Fitting an antibody to a Rhodobacterales nuclease homologue

A loop glutamate stood out at the binding site on this nuclease homologue from Rhodobacterales, ringed by asparagines and arginines of a designed antibody Fv. All structures and binding effects described here came from calculation, not experiment.

Target sequence: MALALIAGQVDAETINLATVYVVDGDTIRMDGDSWRLVGLDTPETYEPGCDYELALGQAATARLRGLMASGRVVEVIRLPGRDRFDRGLARLFIGGEDIADILVREGLARPYEGGRRLGWCG

Starting antibody: VH: EVQLVESGGGLVQPGGSLKLSCAASGFTFSDYNMNWVRQAPGKGLEWVARIRDKDRGGDTYYADSVKDRFTISRDDSKNTAYLQMNNLKTEDTAVYYCARMDKDSNDIEEYWGQGTLVTVSS VL: QTVVTQEPSLTVSPGGTVTLTCGSSTGAVLLGINVNWVQQKPGQAPRGLIGSTFIKDSGTPARFSGSLLGGKAALTLSGVQPEDEAEYYCLLPDSSGRVFGGGTKLTVL

The two are predicted to dock like this:
Amino acid sequence: MALALIAGQVDAETINLATVYVVDGDTIRMDGDSWRLVGLDTPETYEPGCDYELALGQAATARLRGLMASGRVVEVIRLPGRDRFDRGLARLFIGGEDIADILVREGLARPYEGGRRLGWCG
Amino acid sequence: EVQLVESGGGLVQPGGSLKLSCAASGFTFSDYNMNWVRQAPGKGLEWVARIRDKDRGGDTYYADSVKDRFTISRDDSKNTAYLQMNNLKTEDTAVYYCARMDKDSNDIEEYWGQGTLVTVSS
Amino acid sequence: QTVVTQEPSLTVSPGGTVTLTCGSSTGAVLLGINVNWVQQKPGQAPRGLIGSTFIKDSGTPARFSGSLLGGKAALTLSGVQPEDEAEYYCLLPDSSGRVFGGGTKLTVL
């Protein structure tokens, strides 16, 4: 099912993985800019609240990198606008499936549409 | 231009209290975590406390060496972070810096204040 | 408690190359562990050099680079200048806090 290119759609593009740096599970650097992957929130690895948050955030980062290196087609949709940290907004797809859906399903991220961020430390 | 200005340092006896302030300008203060870091004379840097941004509910975190004696807080309407230091000990003598350390955005721009000296001496 | 270990001091000639390392007592410093490097010159406040292990702050000279090397984070200065004489701290995440290394005093002779 190819739902990856529906609402707010612009042209999807295949990316050169050698020029992409994964900062964490929901942020990449590409084309000299920072891009927030929309639809998910991953645990913090920079200023975590606990050991669990740190470990899970590191796992999410490693998983995203592994998915991008999986040999399947990697495509990006660059969305209009920038967030309040001056990052671009994007969706990222592996074999036609949105990374947000993959990481959320695997318990490495939560769905996120803005606002209050739920904690990872309980 | 981002600026952080600490104030409130001084000479205090063991067992005493001080409240430090960190006045921020040049950025949307409520969007960022704020940290206190200290440096004892002739020694290295030691992280002291962090308070999270508004979206993360302003959660607070402390180094074990200051837990239950120090309280970090923020007033987003005044663009100011605070460090209430109680039951001060001679080993708390240090220059105290406030810092905006990068959060999970990937804008790798750390900002540090000039520091304020706290001397705990009988 | 995590101990972050750096060389206490290093010496390099102007124009030379030096690599500072940053190790963790809890294990290898791997991809996904975000390492910051901070410079402090005598009498001055610290300033950030590198975040997310590899990414320079906007004011960081091109001669600085961050990397991972043999299970440690590394800061390499290529073509060292006299003004690079400073103390360099690495900073690692740990539980709910941050842990600084002990710092490396770089002498340029």

Numbering runs sequentially along each chain and follows no antibody scheme. Antibody residues are labelled heavy-chain or light-chain; all others, like that glutamate, Glu47, belong to the target. Each mutation was made in the working design, the best so far, and compared with it. Only improvements were carried forward.

The first round changed light-chain Ser95 to Gly in CDR-L3, where the serine lay against Asp51 and hydrogen-bonded to it. What this did, in the prediction, was leave binding essentially as it was. Glycine bonded to Asp51 through its backbone, perhaps making the hydroxyl dispensable.

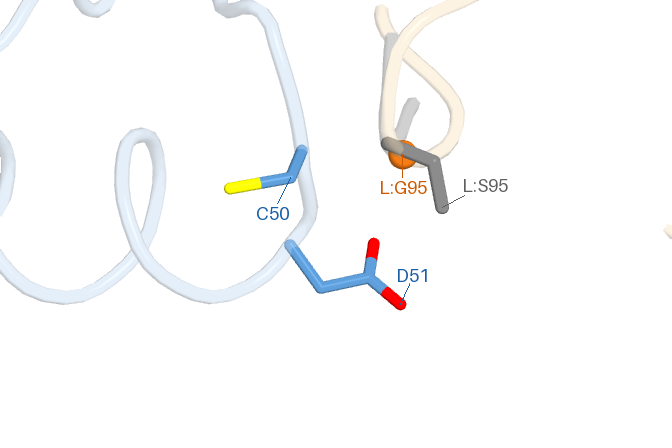
Light-chain Ser95 to Gly, with the old side chain gray, the new residue orange, and target Cys50 and Asp51 blue. Dashes in these pictures mark polar contacts in a single prediction; only those that persist from model to model count as bonds in the text.

Light-chain Asn34 to Tyr replaced a CDR-L1 hydrogen-bond partner of Thr45. Relative to the working design, modelled complex formation seemed unaffected. The tyrosine bonded to the Val23 backbone and touched Val23, Asp24, Thr45 and Tyr46, gains that may only have offset losing the Thr45 bond.

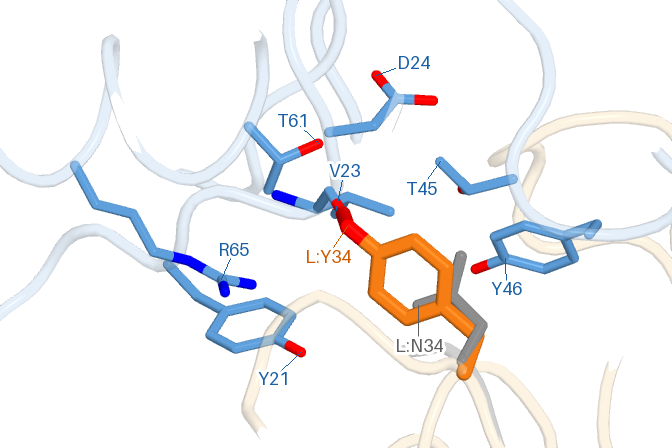
Light-chain Asn34 to Tyr, with target Val23, Asp24, Thr45 and Tyr46.

In CDR-H3, heavy-chain Lys103 to Gly removed a side chain that only grazed Tyr46. The antibody ended up with much the same predicted binding. Glycine made no lasting contact, but there had apparently been little to lose.

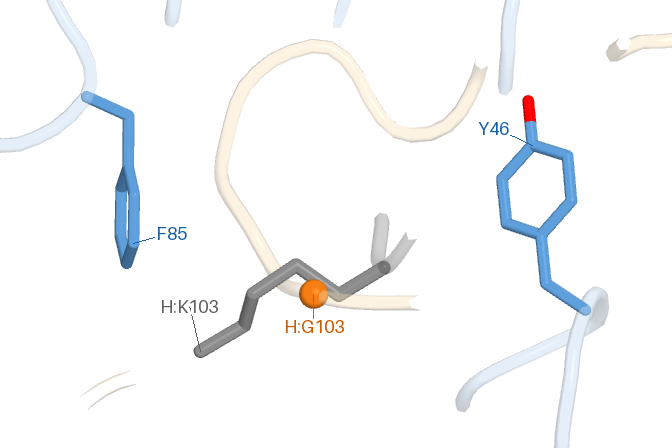
Heavy-chain Lys103 to Gly, with target Tyr46 and Phe85.

Next door, heavy-chain Asp102 to Leu altered a residue whose backbone hydrogen-bonded to Tyr46. The computed consequence was preserved binding. Leucine rested against that tyrosine instead, plausibly an even trade of polar for nonpolar contact.

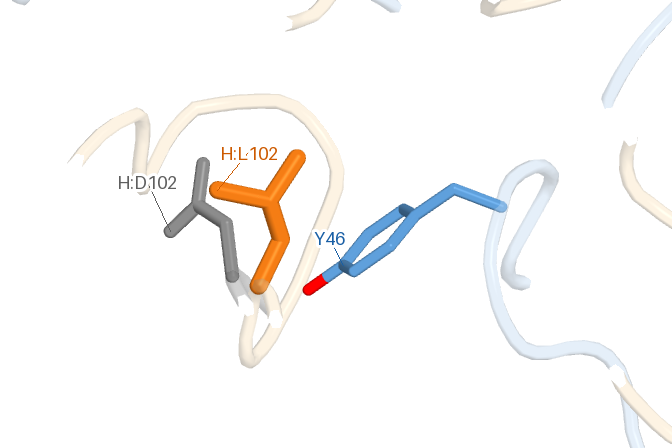
Heavy-chain Asp102 to Leu, with target Tyr46.

Heavy-chain Asn106 to Ser shortened a CDR-H3 residue that touched Val23 and Thr27 and hydrogen-bonded to Ser34. With serine, the modelled antibody held the target about as firmly. Contact shifted to Arg87, suggesting that a small polar residue had alternative partners here.

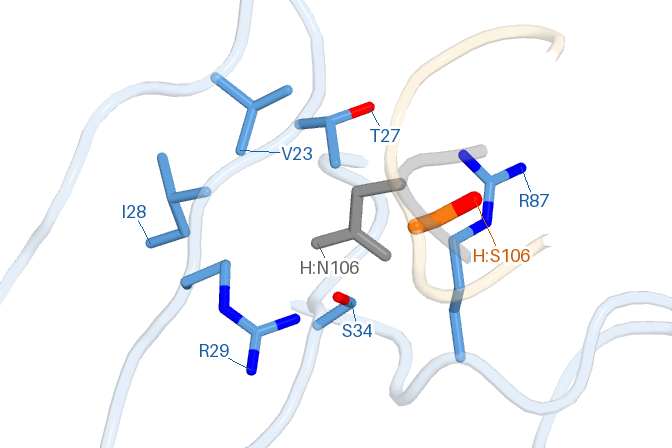
Heavy-chain Asn106 to Ser, with target Val23, Thr27, Ser34 and Arg87.

Light-chain Asn34 to Gln lengthened the side chain bonded to Thr45 by one methylene group. What this did was boost predicted binding, and the mutation entered the working design. Glutamine kept the Thr45 bond, added one to the Val23 backbone, and nestled against Thr45 and Tyr46, although heavy-chain Asp104 lost a salt bridge to Arg117. The extra reach probably let a neutral amide serve both hydrogen-bond partners, where asparagine and tyrosine each served one.

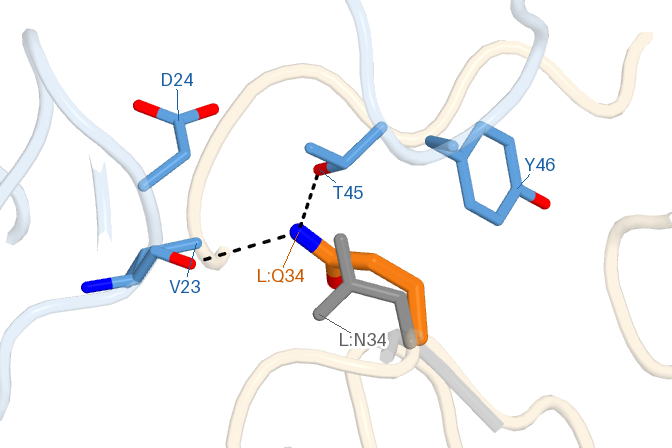
Light-chain Asn34 to Gln, with target Val23, Asp24, Thr45 and Tyr46.

Also in CDR-L1, light-chain Leu31 to Thr replaced a side chain leaning on Arg65 in a target helix. Relative to the working design, complex formation seemed unchanged in the calculation. Threonine hydrogen-bonded to Arg65 through both backbone and side chain, which presumably made up for the lost packing.

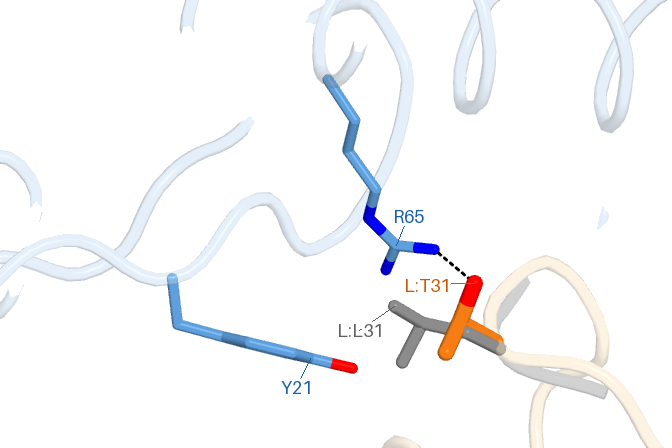
Light-chain Leu31 to Thr, with target Tyr21 and Arg65.

Light-chain Gln34 to Arg placed a charge where the amide had linked Val23 and Thr45. With arginine swapped in, the antibody was expected to bind much like the working design. It kept the Thr45 and Tyr46 contacts and exchanged the Val23 bond for a salt bridge to Asp24, while light-chain Arg98 lost its bridge to Glu47. Gains and losses may have cancelled.

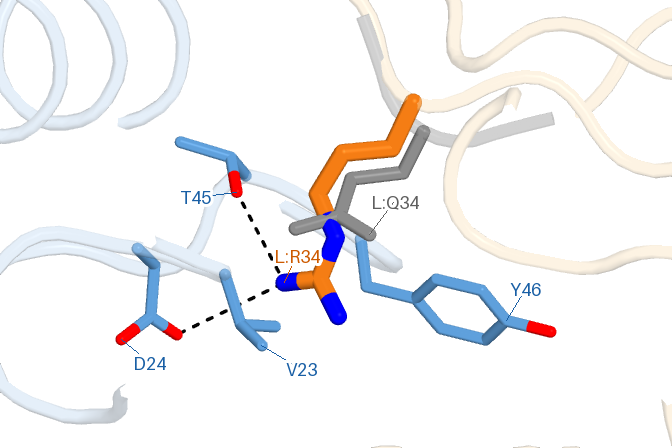
Light-chain Gln34 to Arg, with target Val23, Asp24, Thr45 and Tyr46.

The next round tried light-chain Gln34 to Lys, again replacing the amide beside Val23, Thr45 and Tyr46. The predicted consequence was weakened binding. Yet lysine retained both hydrogen bonds and paired with Asp24, so the contacts did not explain the result. Its compact charge may have been costlier to strip of water than an amide or the diffuse charge of arginine.

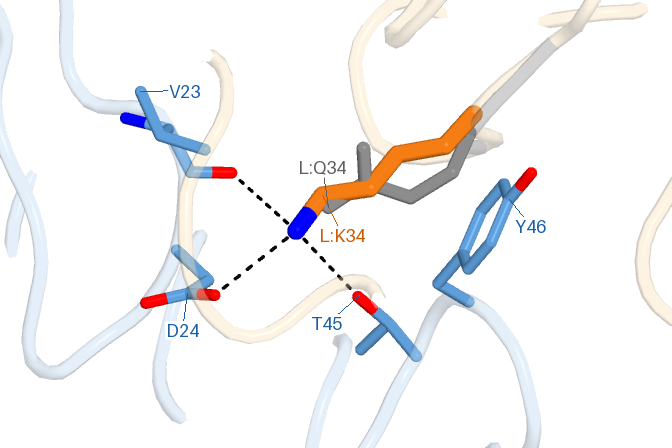
Light-chain Gln34 to Lys, with target Val23, Asp24, Thr45 and Tyr46.

Heavy-chain Asp31 to Pro changed a CDR-H1 residue that lay against Arg84 and Phe85 and formed a salt bridge with the arginine. With proline, the antibody was predicted to hold the target less firmly. The packing survived, but the bridge went, as did a backbone hydrogen bond between heavy-chain Asp55 and Arg117. Lost charge pairing was a likely cause, possibly compounded by proline's rigidity.

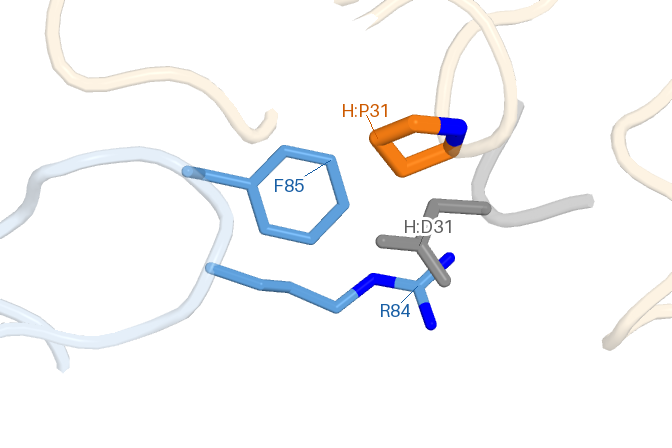
Heavy-chain Asp31 to Pro, with target Arg84 and Phe85.

Light-chain Ser96 to Trp enlarged a CDR-L3 residue resting against Gly49. What the mutation did was reduce computed binding. Tryptophan found no stable partner, suggesting that the indole could not fit where serine had.

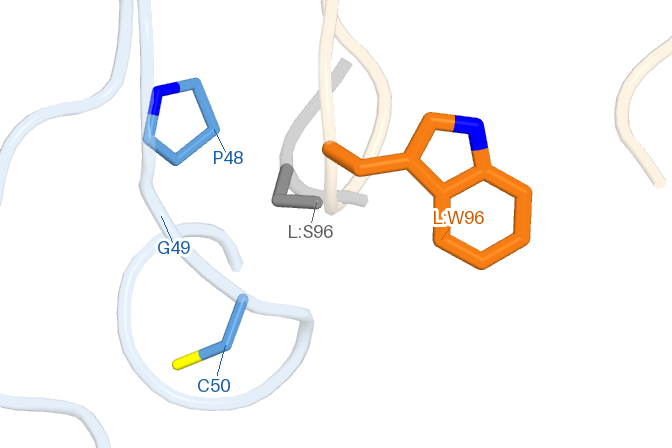
Light-chain Ser96 to Trp, with target Pro48, Gly49 and Cys50.

In CDR-H2, heavy-chain Arg50 to Tyr replaced a residue that flanked Glu47 and hydrogen-bonded to the Pro48 backbone. Relative to the working design, this seemed to disfavor the modelled complex. Tyrosine still touched Glu47 and bonded to the backbones of both residues. The positive charge near the glutamate may have mattered more than an added hydrogen bond.

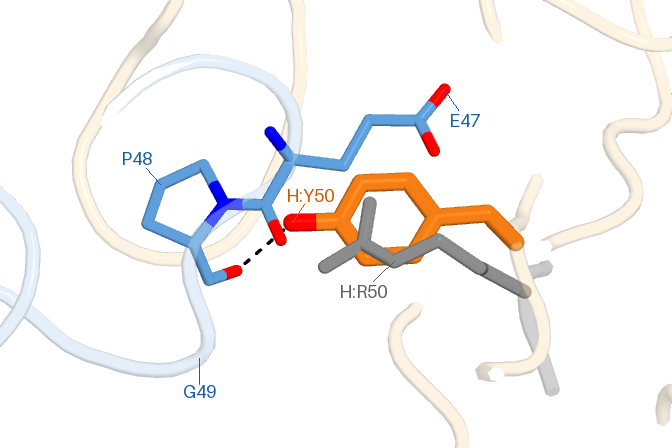
Heavy-chain Arg50 to Tyr, with target Glu47, Pro48 and Gly49.

Heavy-chain Asp104 to Lys reversed a CDR-H3 charge that paired with Arg87 but sat near the similarly charged Asp24. The antibody ended up a stronger predicted binder, and the mutation joined the working design. Lysine lay against Phe85, and hydrogen bonds appeared from heavy-chain Tyr61 to the Gly49 backbone and from the heavy-chain Asn106 backbone to Arg29, while some contact with Arg117 was lost. Relief of repulsion probably helped, perhaps by letting the loop resettle.

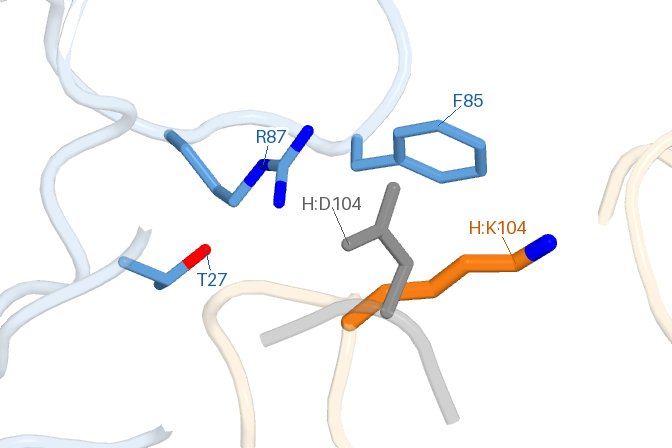
Heavy-chain Asp104 to Lys, with target Thr27, Phe85 and Arg87.

Heavy-chain Asn106 to Tyr altered a residue that by now hydrogen-bonded to Arg29, Asp33 and the backbones of Ser34, Phe85 and Asp86. The computed consequence was greatly weakened binding. Tyrosine merely brushed Ser34 and Arg87, the network vanished, and heavy-chain Ile108 parted from Arg29. The ring was probably too large for this polar niche; the small serine had been tolerated, though in an earlier design.

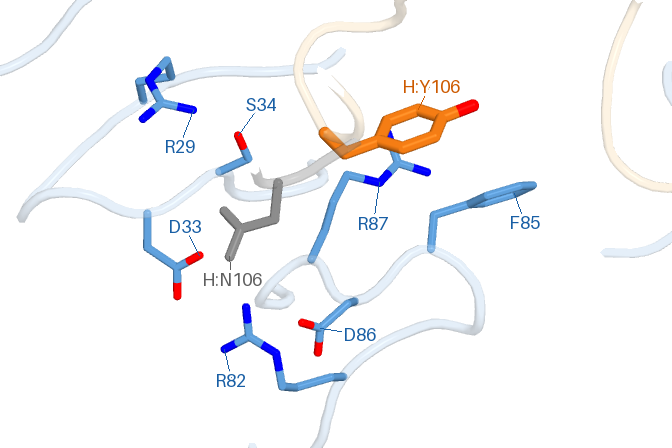
Heavy-chain Asn106 to Tyr, with target Arg29, Asp33, Ser34, Phe85, Asp86 and Arg87.

Heavy-chain Asp55 to Trp replaced the CDR-H2 salt-bridge partner of Arg84. With tryptophan, the modelled antibody held the target less firmly. The new residue touched Arg84 and Gly115 and made a backbone hydrogen bond with Arg117, while heavy-chain Tyr61 lost its bond to Gly49. As at heavy-chain position 31, packing seemed a poor substitute for an acid facing Arg84.

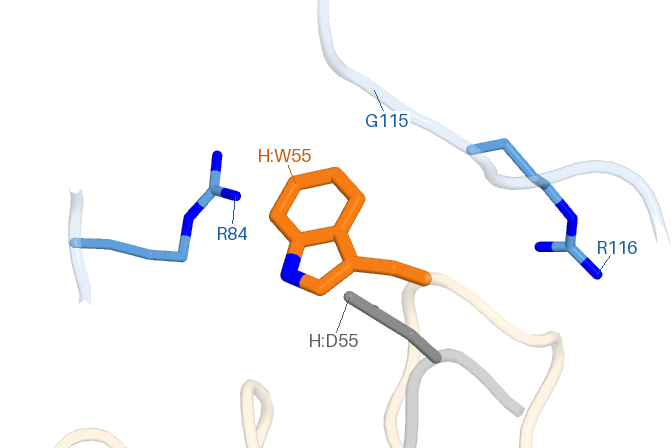
Heavy-chain Asp55 to Trp, with target Arg84, Gly115 and Arg116.

Light-chain Leu31 to Thr came up again, with the leucine now touching Ala62 and Arg65 and bonding to the latter through its backbone. What it did was leave predicted binding about where it stood. Threonine kept the Ala62 contact and the backbone bond, which apparently sufficed.

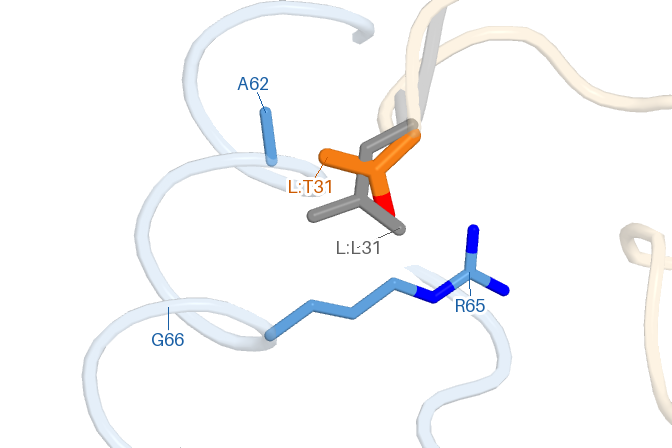
Light-chain Leu31 to Thr, with target Ala62, Arg65 and Gly66.

Heavy-chain Arg56 to Tyr removed a CDR-H2 charge that paired with Glu44 but lay close to Arg117. Relative to the working design, computed complex formation seemed unaffected. Tyrosine hydrogen-bonded to both residues, so the lost attraction may have been balanced by new bonds and reduced repulsion.

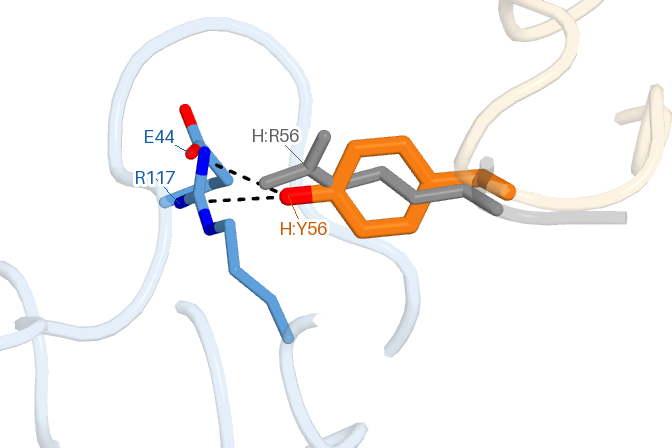
Heavy-chain Arg56 to Tyr, with target Glu44 and Arg117.

The best design overall carried light-chain Asn34 to Gln and heavy-chain Asp104 to Lys. It was predicted to bind far better than the starting antibody, through a confidently modelled interface.

Final antibody: VH: EVQLVESGGGLVQPGGSLKLSCAASGFTFSDYNMNWVRQAPGKGLEWVARIRDKDRGGDTYYADSVKDRFTISRDDSKNTAYLQMNNLKTEDTAVYYCARMDKKSNDIEEYWGQGTLVTVSS VL: QTVVTQEPSLTVSPGGTVTLTCGSSTGAVLLGIQVNWVQQKPGQAPRGLIGSTFIKDSGTPARFSGSLLGGKAALTLSGVQPEDEAEYYCLLPDSSGRVFGGGTKLTVL

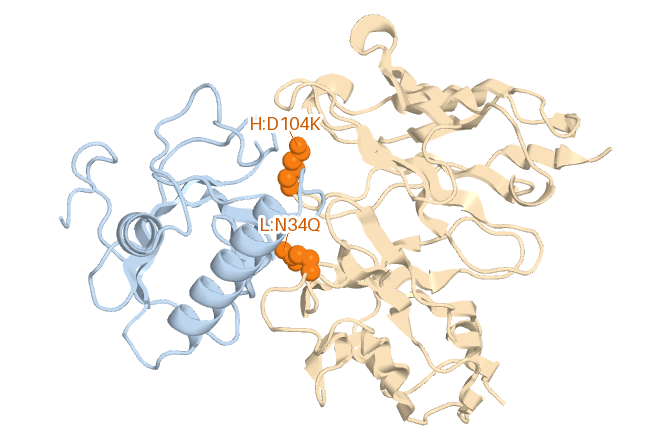
The final complex, target pale blue and antibody pale orange, with light-chain Gln34 and heavy-chain Lys104 as orange spheres.

The predictions favored a polar collar around Glu47, supplied by heavy-chain Asn33, Asn35, Arg50 and Arg52 and light-chain Arg98, although of these only heavy-chain Arg50 was varied. They favored acids at heavy-chain positions 31 and 55 facing Arg84, lysine over aspartate at heavy-chain 104, and a small polar residue at heavy-chain 106. Light-chain 34 was best served by glutamine or arginine reaching Thr45 and Tyr46. Light-chain 31 and 95 and heavy-chain 56, 102 and 103 tolerated the substitutions tried. The predictions argued against lysine at light-chain 34, proline at heavy-chain 31, and large aromatic rings at heavy-chain 50 and 55, light-chain 96 and, above all, heavy-chain 106.